Side-chain edits to a minibinder for a bacterial DNA methyltransferase

Target, a bacterial DNA methyltransferase: MAADQNTGAPFSPTENRVMDALQSVIDPELGVDIVNLGLIYDVQVDDQQLCVITMTLTTMGCPVSNVLSQQIIEQALATDGVAKCKINLVWEPVWSPSMMTRYAKIALGIHE

Starting binder, 86 residues: DEKKIDYKNKEALIEFIIITKPVFHRFLKKNFPKVYGDDPDSNTIGLTALIEDPELQRRIYKKFKRYMKKVEPKIIREVLRILRSR

Backbone model:
């Protein structure tokens, strides 16, 4: 379910643990976790335990609010094998509802 | 007389989000280009560095909020147009 948008290579065990932890982070505008919303585009943890999360955010209400970002950093840093975290906010690929999992679409009442 | 988005209507909220993301991107490029760093071709924001500058965050928030008051009616009209076409 975790998707590497560019390489197709599987996430490492540590990267999978980060993705699992990020399911605890709820987007306050949509009320669904950021992983199932398809907001996480990539997670990479290097051999120095730096976790770089590449993602997009919803822009409703408070587009530069740090609450969500701080929750993401907290979850990444709480993951075994992660010592430091950086978040890169990107605008491409353009986020769309098709990036959501079926669980998220059902939770939001979107029926295709 | 324009209606506000009913945020309990998730379909409308999602369309509003899709439309406003590029608006916010263009706003940042014009008004706060340094959040994209020193590379003029970069379209990536390092949110970790932004977290560490609360005054910059406050300035961005206030200016974007004021800007959105000006453009939001057009965005809402576009959302409603999209929803009607379904």
């Amino acid at each position: 379910m975790a998707a590497d948008q560019n390489t197709g290579a599987p996430f490492s065990p540590t990267e999978n643990r980060v993705m699992d932890a990020l399911q605890s982070v709820i987007d306050p505008e949509l009320g669904v976790d950021i992983v199932n919303l398809g907001l996480i585009y990539d997670v990479q943890v290097d051999d120095q335990q730096l976790c770089v999360i590449t993602m997009t955010l919803t822009t409703m209400g408070c587009p530069v609010s740090n609450v969500l970002s701080q929750q993401i950093i907290e979850q990444a840093l709480a993951t075994d094998g992660v010592a430091k975290c950086k978040i890169n906010l990107v605008w491409e690929p353009v986020w769309s509802p098709s990036m959501m999992t079926r669980y998220a679409k059902i939770a939001l009442g979107i029926h295709e | 007389d324009e209606k506000k988005i009913d945020y309990k209507n998730k379909e409308a909220l999602i369309e509003f989000i899709i439309i406003t993301k590029p608006v916010f991107h263009r706003f940042l490029k014009k008004n706060f280009p340094k959040v994209y760093g020193d590379d003029p071709d970069s379209n990536t924001i390092g949110l970790t560095a932004l977290i560490e500058d609360p005054e910059l965050q406050r300035r961005i928030y206030k200016k974007f909020k004021r800007y959105m008051k000006k453009v939001e009616p057009k965005i809402i009209r576009e959302v409603l147009r999209i929803l009607r076409s379904r």

The site on the target is largely nonpolar. It includes loop residues Leu30, Met60, Pro63, Val64, Trp91 and Trp95, a strand from Cys85 to Val90, and a helix around Ser69. The binder meets it with three helices and a connecting loop.

All structures and binding outcomes here are predictions from computer models, not measurements. Each step edits one binder residue in the running best, which is initially the starting design.

Step 1. Thr48, in helix 2, hydrogen-bonds to the backbone of target Ile87. Is the Thr48 to Trp variant expected to keep, gain or lose binding? Result: Likely to lose a great deal, so Thr48 stays. The model finds no reliable placement for the binder. Tryptophan lacks threonine's hydroxyl and is probably too bulky to sit so near the strand.

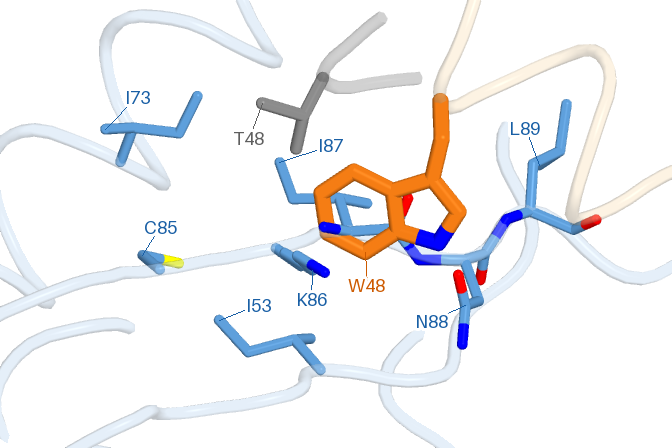
Thr48 to Trp near target Lys86 and Ile87, overlaid on the earlier pose, with the old side chain gray, the new one orange and target residues blue. Throughout, dashed lines are the polar contacts of just the one model drawn; some don't hold up in repeat predictions, and the text doesn't count them.

Step 2. Phe64, in helix 3, rests against target Pro63. Is predicted binding worse or better with Phe64 to Trp? Result: Better, and the edit joins the running best. Trp64 keeps the proline contact, and binder Leu47 now touches target Val64. Aromatic rings stack well on proline, and the broader indole may cover it more fully.

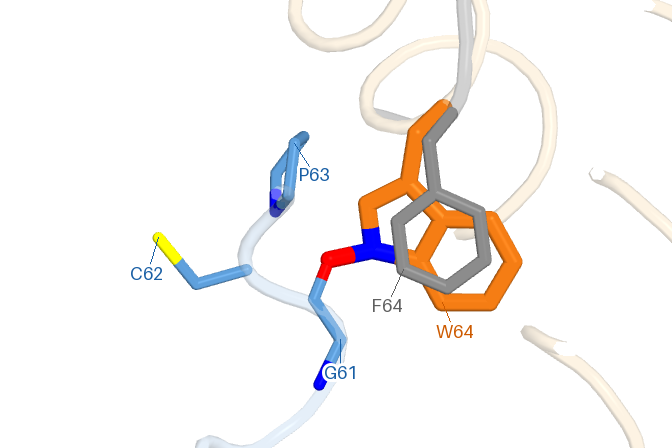
Phe64 to Trp beside target Gly61, Cys62 and Pro63.

Step 3. Phe24, in helix 1, lies against target Pro63 and Trp91. Does Phe24 to Pro leave the modelled affinity intact? Result: No, predicted affinity drops sharply, and Phe24 is kept. No dependable bound structure emerges. Proline removes the aromatic ring and probably also distorts the helix.

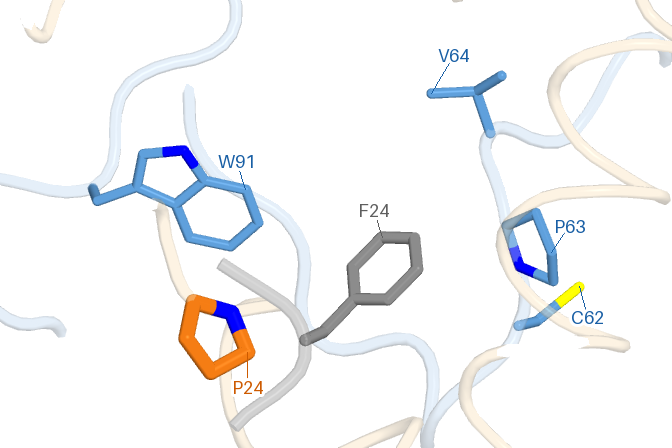
Phe24 to Pro, overlaid on the earlier pose, with target Pro63, Val64 and Trp91.

Step 4. Ile17, in helix 1, nestles among target Leu30, Thr58 and Met60. Would Ile17 to His be an upgrade for predicted binding? Result: No, a large downgrade, so Ile17 remains. The binder's position becomes uncertain, plausibly because a flat, polar ring suits this greasy patch poorly.

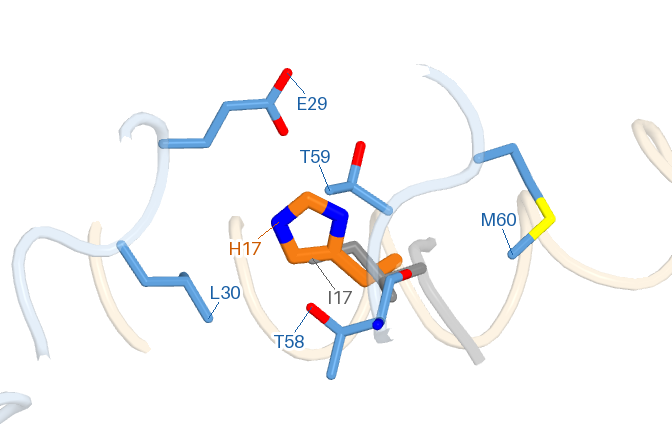
Ile17 to His among target Leu30, Thr58 and Met60.

Step 5. Ile18, in helix 1, contacts target Trp95 and Pro97. Should we expect Ile18 to Lys to keep, gain or lose binding? Result: Likely to lose heavily, and the edit is dropped. The binder shifts and Lys18 only grazes those residues. Binder Ile14 also parts from target Trp95, and binder Leu47 from target Val64. Holding a charge against these nonpolar rings is probably costly.

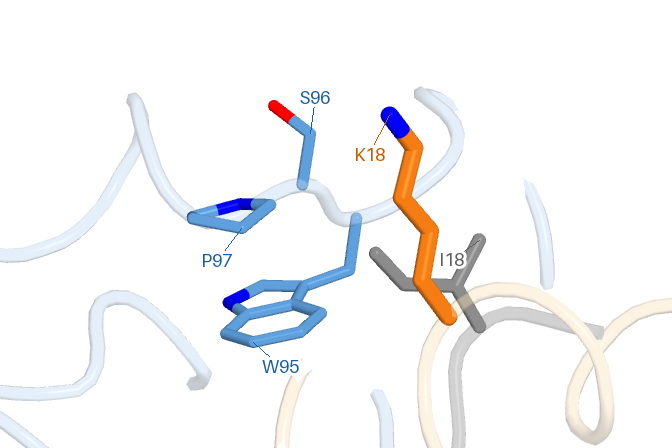
Ile18 to Lys next to target Trp95 and Pro97.

Step 6. Ile14, in helix 1, touches target Trp95 and Ile110. Is computed binding worse or better with Ile14 to Phe? Result: Worse, so Ile14 stays. Phe14 keeps those partners and also reaches target Leu30, Pro97, Met100 and Leu108, while binder Ile18 loses touch with Pro97. The wider contacts do not explain the decline, though the ring may crowd its neighbor.

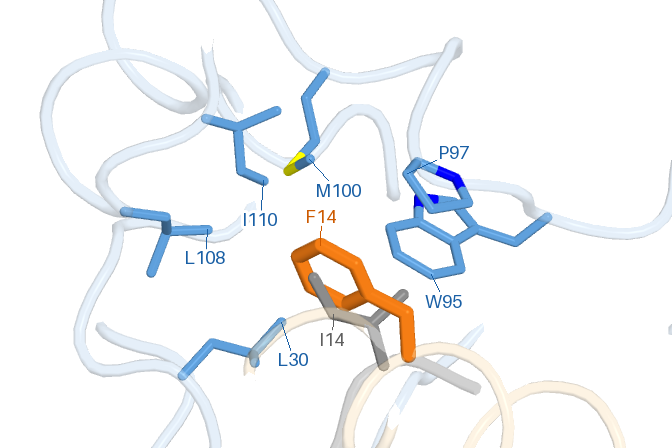
Ile14 to Phe with target Leu30, Trp95, Pro97, Met100, Leu108 and Ile110.

Step 7. Thr44, in the loop before helix 2, leans on target Asn88 and Val90. Does Thr44 to Ala leave predicted affinity intact? Result: No, it falls steeply, and Thr44 is retained. Ala44 merely brushes target Leu89 and Val90, suggesting that a methyl group is too small to fill the space over the strand.

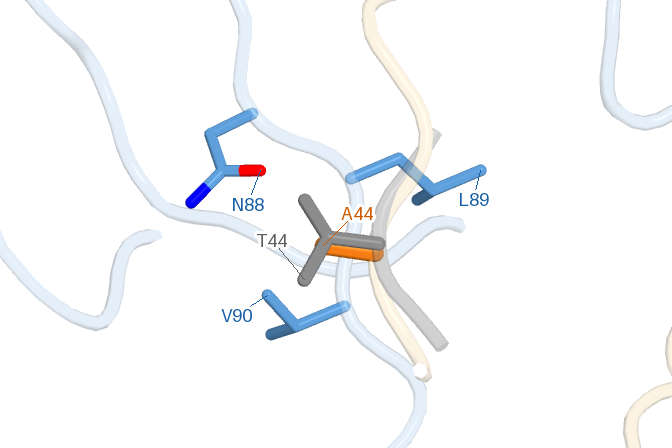
Thr44 to Ala alongside target Asn88, Leu89 and Val90.

Step 8. Suppose someone edits Thr48 to Phe, replacing the helix 2 residue that bonds to the backbone of target Ile87. Would that be an upgrade for modelled binding? Result: No, a severe downgrade, and the running best stands. The complex cannot be modelled with confidence. As with tryptophan, added bulk and a missing hydroxyl are the likely causes.

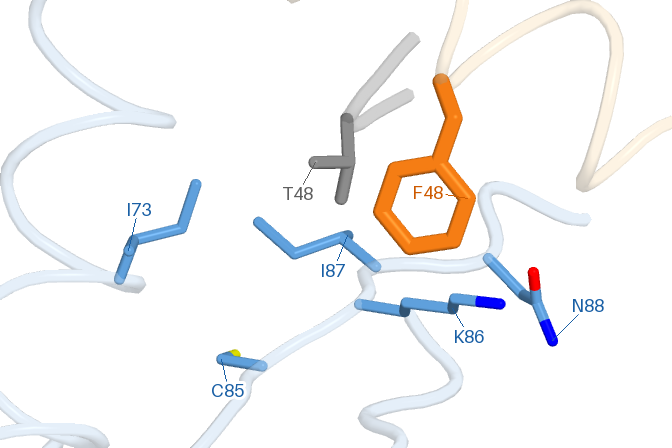
Thr48 to Phe, overlaid on the earlier pose, near target Ile73, Lys86 and Ile87.

Step 9. Ile51, in helix 2, sits against target Ser69. Is the Ile51 to Leu variant expected to keep, gain or lose binding? Result: Likely to lose by a wide margin, so it is set aside. Leu51 hardly reaches Ser69. Leucine is the same size but branches farther from the backbone, which may fit less well, though so small a contact change does not fully explain the loss.

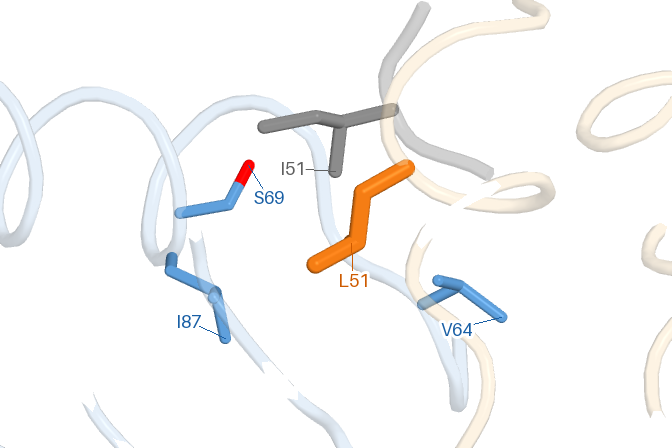
Ile51 to Leu, with the old binder overlaid on the new pose, near target Val64, Ser69 and Ile87.

Step 10. Back at Thr48, which hydrogen-bonds to the target strand at Ile87, is predicted binding worse or better with Thr48 to Ile? Result: Much worse, and threonine stays. The model cannot settle on a bound arrangement. Isoleucine shares threonine's branching and is only modestly larger, which points to the hydroxyl as the important feature.

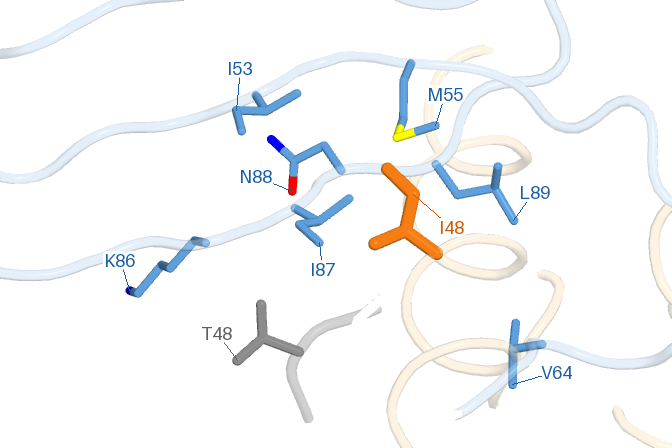
Thr48 to Ile, overlaid on the earlier pose, with target Lys86, Ile87 and Leu89.

Step 11. Tyr36, in the loop after helix 1, hydrogen-bonds to target Trp91. Does Tyr36 to Arg leave computed affinity intact? Result: No, it drops a long way, so Tyr36 is kept. No trustworthy pose is found. Tyrosine's hydroxyl can accept a hydrogen bond from the indole NH, whereas arginine's side chain cannot, which may account for the loss.

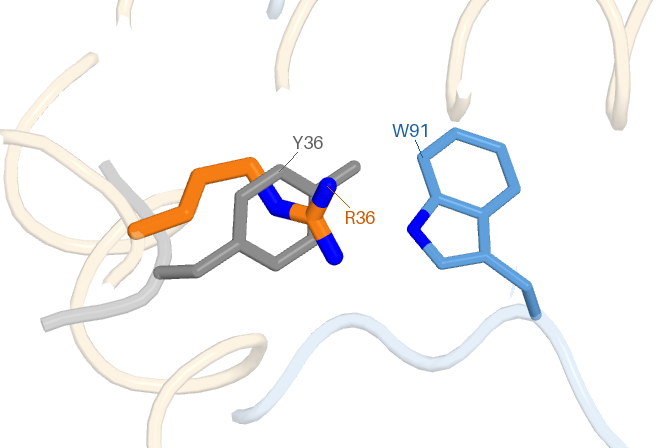
Tyr36 to Arg, overlaid on the earlier pose, beside target Trp91.

Step 12. Asn43, in the same loop, only skims target Leu89, Val90 and Trp91. Would Asn43 to Leu be an upgrade for predicted binding? Result: No, a major downgrade, and Asn43 remains. The binder has no convincing placement. Asparagine's faint contacts do not explain this; it may help the loop hold its shape.

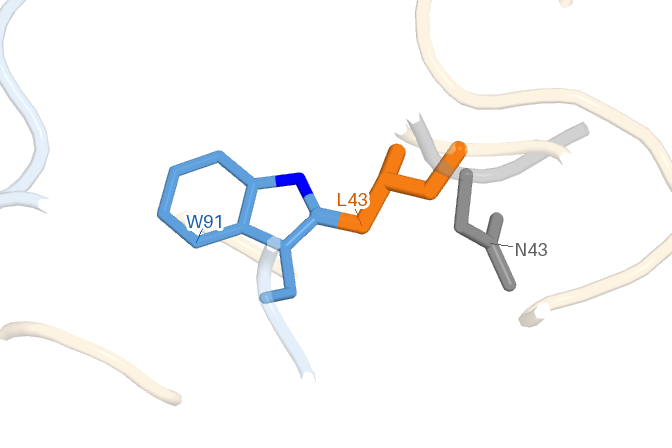
Asn43 to Leu near target Trp91.

Step 13. Ile51, in helix 2, still touches target Ser69. Would you expect Ile51 to Met to keep, gain or lose binding? Result: Likely to gain, and Met51 joins Trp64 in the running best. It retains Ser69 and extends to target Gln70 and Ile73. Its long, unbranched chain seems to follow the target helix in a way that neither isoleucine nor leucine can.

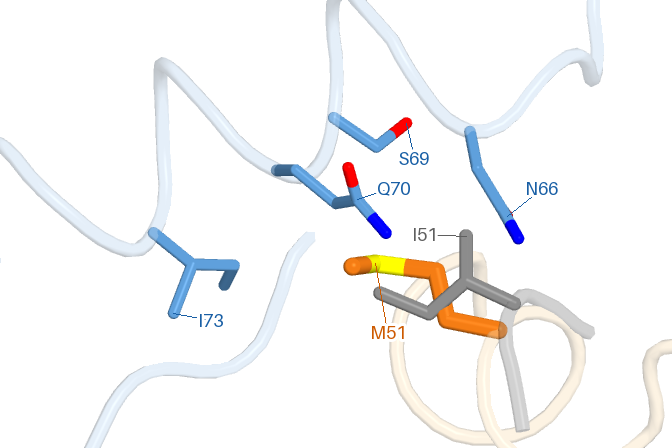
Ile51 to Met with target Asn66, Ser69, Gln70 and Ile73.

Step 14. Loop residue Tyr36 is a hydrogen-bond partner of target Trp91. Is modelled binding worse or better with Tyr36 to Met? Result: Far worse, so the edit is discarded. How the binder would sit is unclear. Methionine, like arginine, lacks a rigid ring tipped with a hydroxyl, so the loss of that group is a plausible common cause.

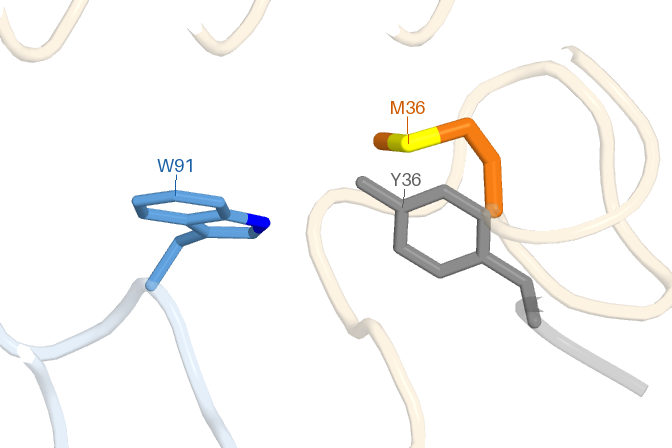
Tyr36 to Met beside target Trp91.

Step 15. Loop residue Asn43 makes only glancing contact with target Leu89, Val90 and Trp91. Does Asn43 to Met leave predicted affinity intact? Result: No, it falls greatly, and Asn43 stays. The model again yields no reliable complex. Branched and unbranched nonpolar replacements fare alike, consistent with a structural role for the small polar residue.

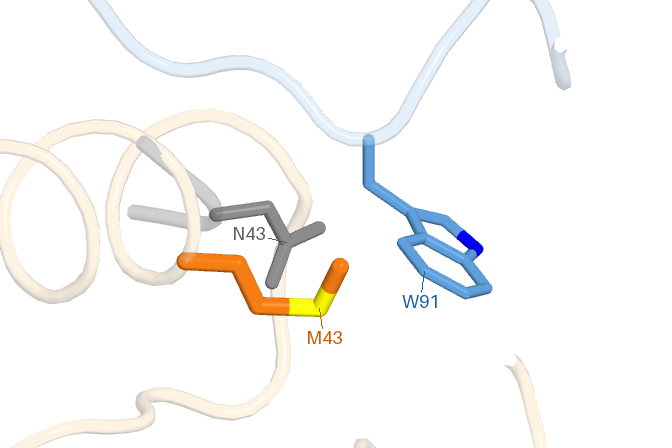
Asn43 to Met near target Trp91.

Step 16. Ala49, in helix 2, has no lasting contact with the target. Suppose someone edits Ala49 to Glu. Would that be an upgrade for computed binding? Result: Yes, an upgrade, and it enters the running best. Glu49 forms a salt bridge with target Lys86, which binder Thr48 now touches too. The opposite charge probably steadies the flexible lysine against the binder.

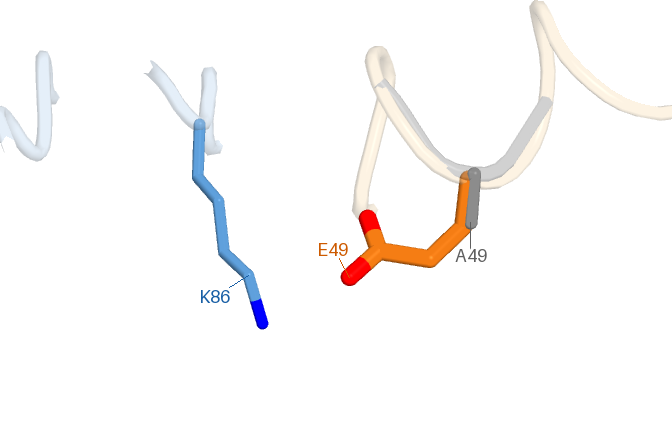
Ala49 to Glu with target Lys86.

Step 17. Thr48 now lies against target Lys86 while bonding to the backbone of target Ile87. Is the Thr48 to Met variant expected to keep, gain or lose binding? Result: Likely to lose substantially, so Thr48 is kept. Met48 touches target Ile73 and Lys86, but the hydrogen bond is gone. Nonpolar contact apparently cannot replace the hydroxyl, which every substitute tried here lacks.

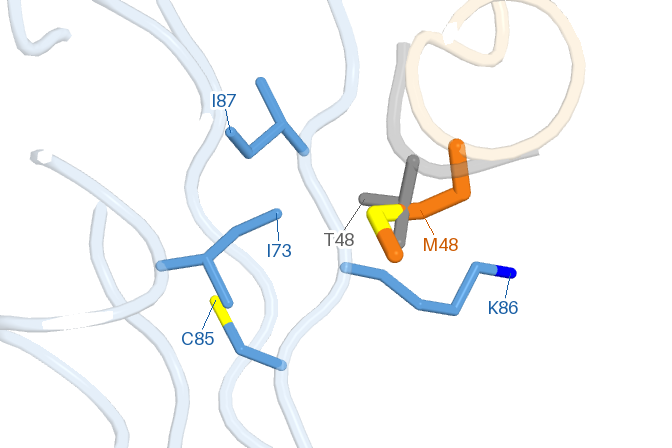
Thr48 to Met among target Ile73, Cys85, Lys86 and Ile87.

The overall best design carries Phe64 to Trp, Ile51 to Met and Ala49 to Glu, and is predicted to bind far better than the start.

Final binder: DEKKIDYKNKEALIEFIIITKPVFHRFLKKNFPKVYGDDPDSNTIGLTELMEDPELQRRIYKKWKRYMKKVEPKIIREVLRILRSR

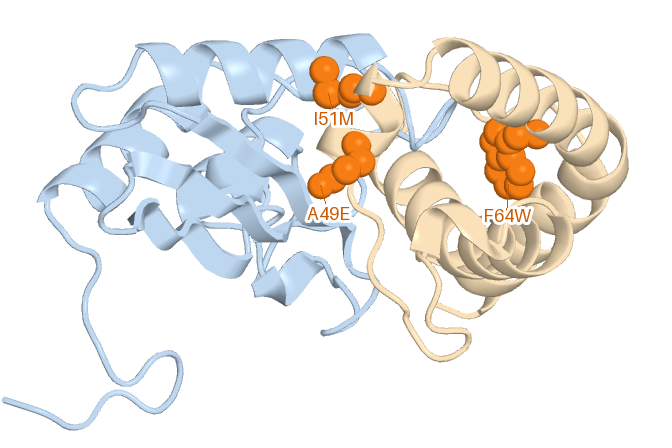
The final complex, with the target pale blue, the binder pale orange and side chains that differ from the start as orange spheres.

What does this target want from a binder? Along binder helix 1, the predictions favor well-fitted nonpolar side chains: isoleucines at 14, 17 and 18 facing target Leu30, Met60, Trp95 and Pro97, and phenylalanine at 24 against target Pro63 and Trp91. Elsewhere they favor a broad aromatic ring at binder position 64 over target Pro63, a flexible methionine at 51 along the target helix, and a negative charge at 49 opposite target Lys86.

They also favor keeping specific hydrogen bonds, between binder Thr48 and the backbone of target Ile87 and between binder Tyr36 and target Trp91. Binder Ile45 and Leu47 bond backbone to backbone with the target strand, and binder Lys21 and His25 bond to target Thr56 and Trp91 respectively, though no step tests these positions.

The predictions argue against replacing the hydroxyl-bearing binder residues at 36 and 48, putting polar or charged groups at 17 or 18, or placing proline at 24. They also disfavor phenylalanine at 14, leucine at 51, trimming Thr44, and making Asn43 nonpolar, however little it touches the target.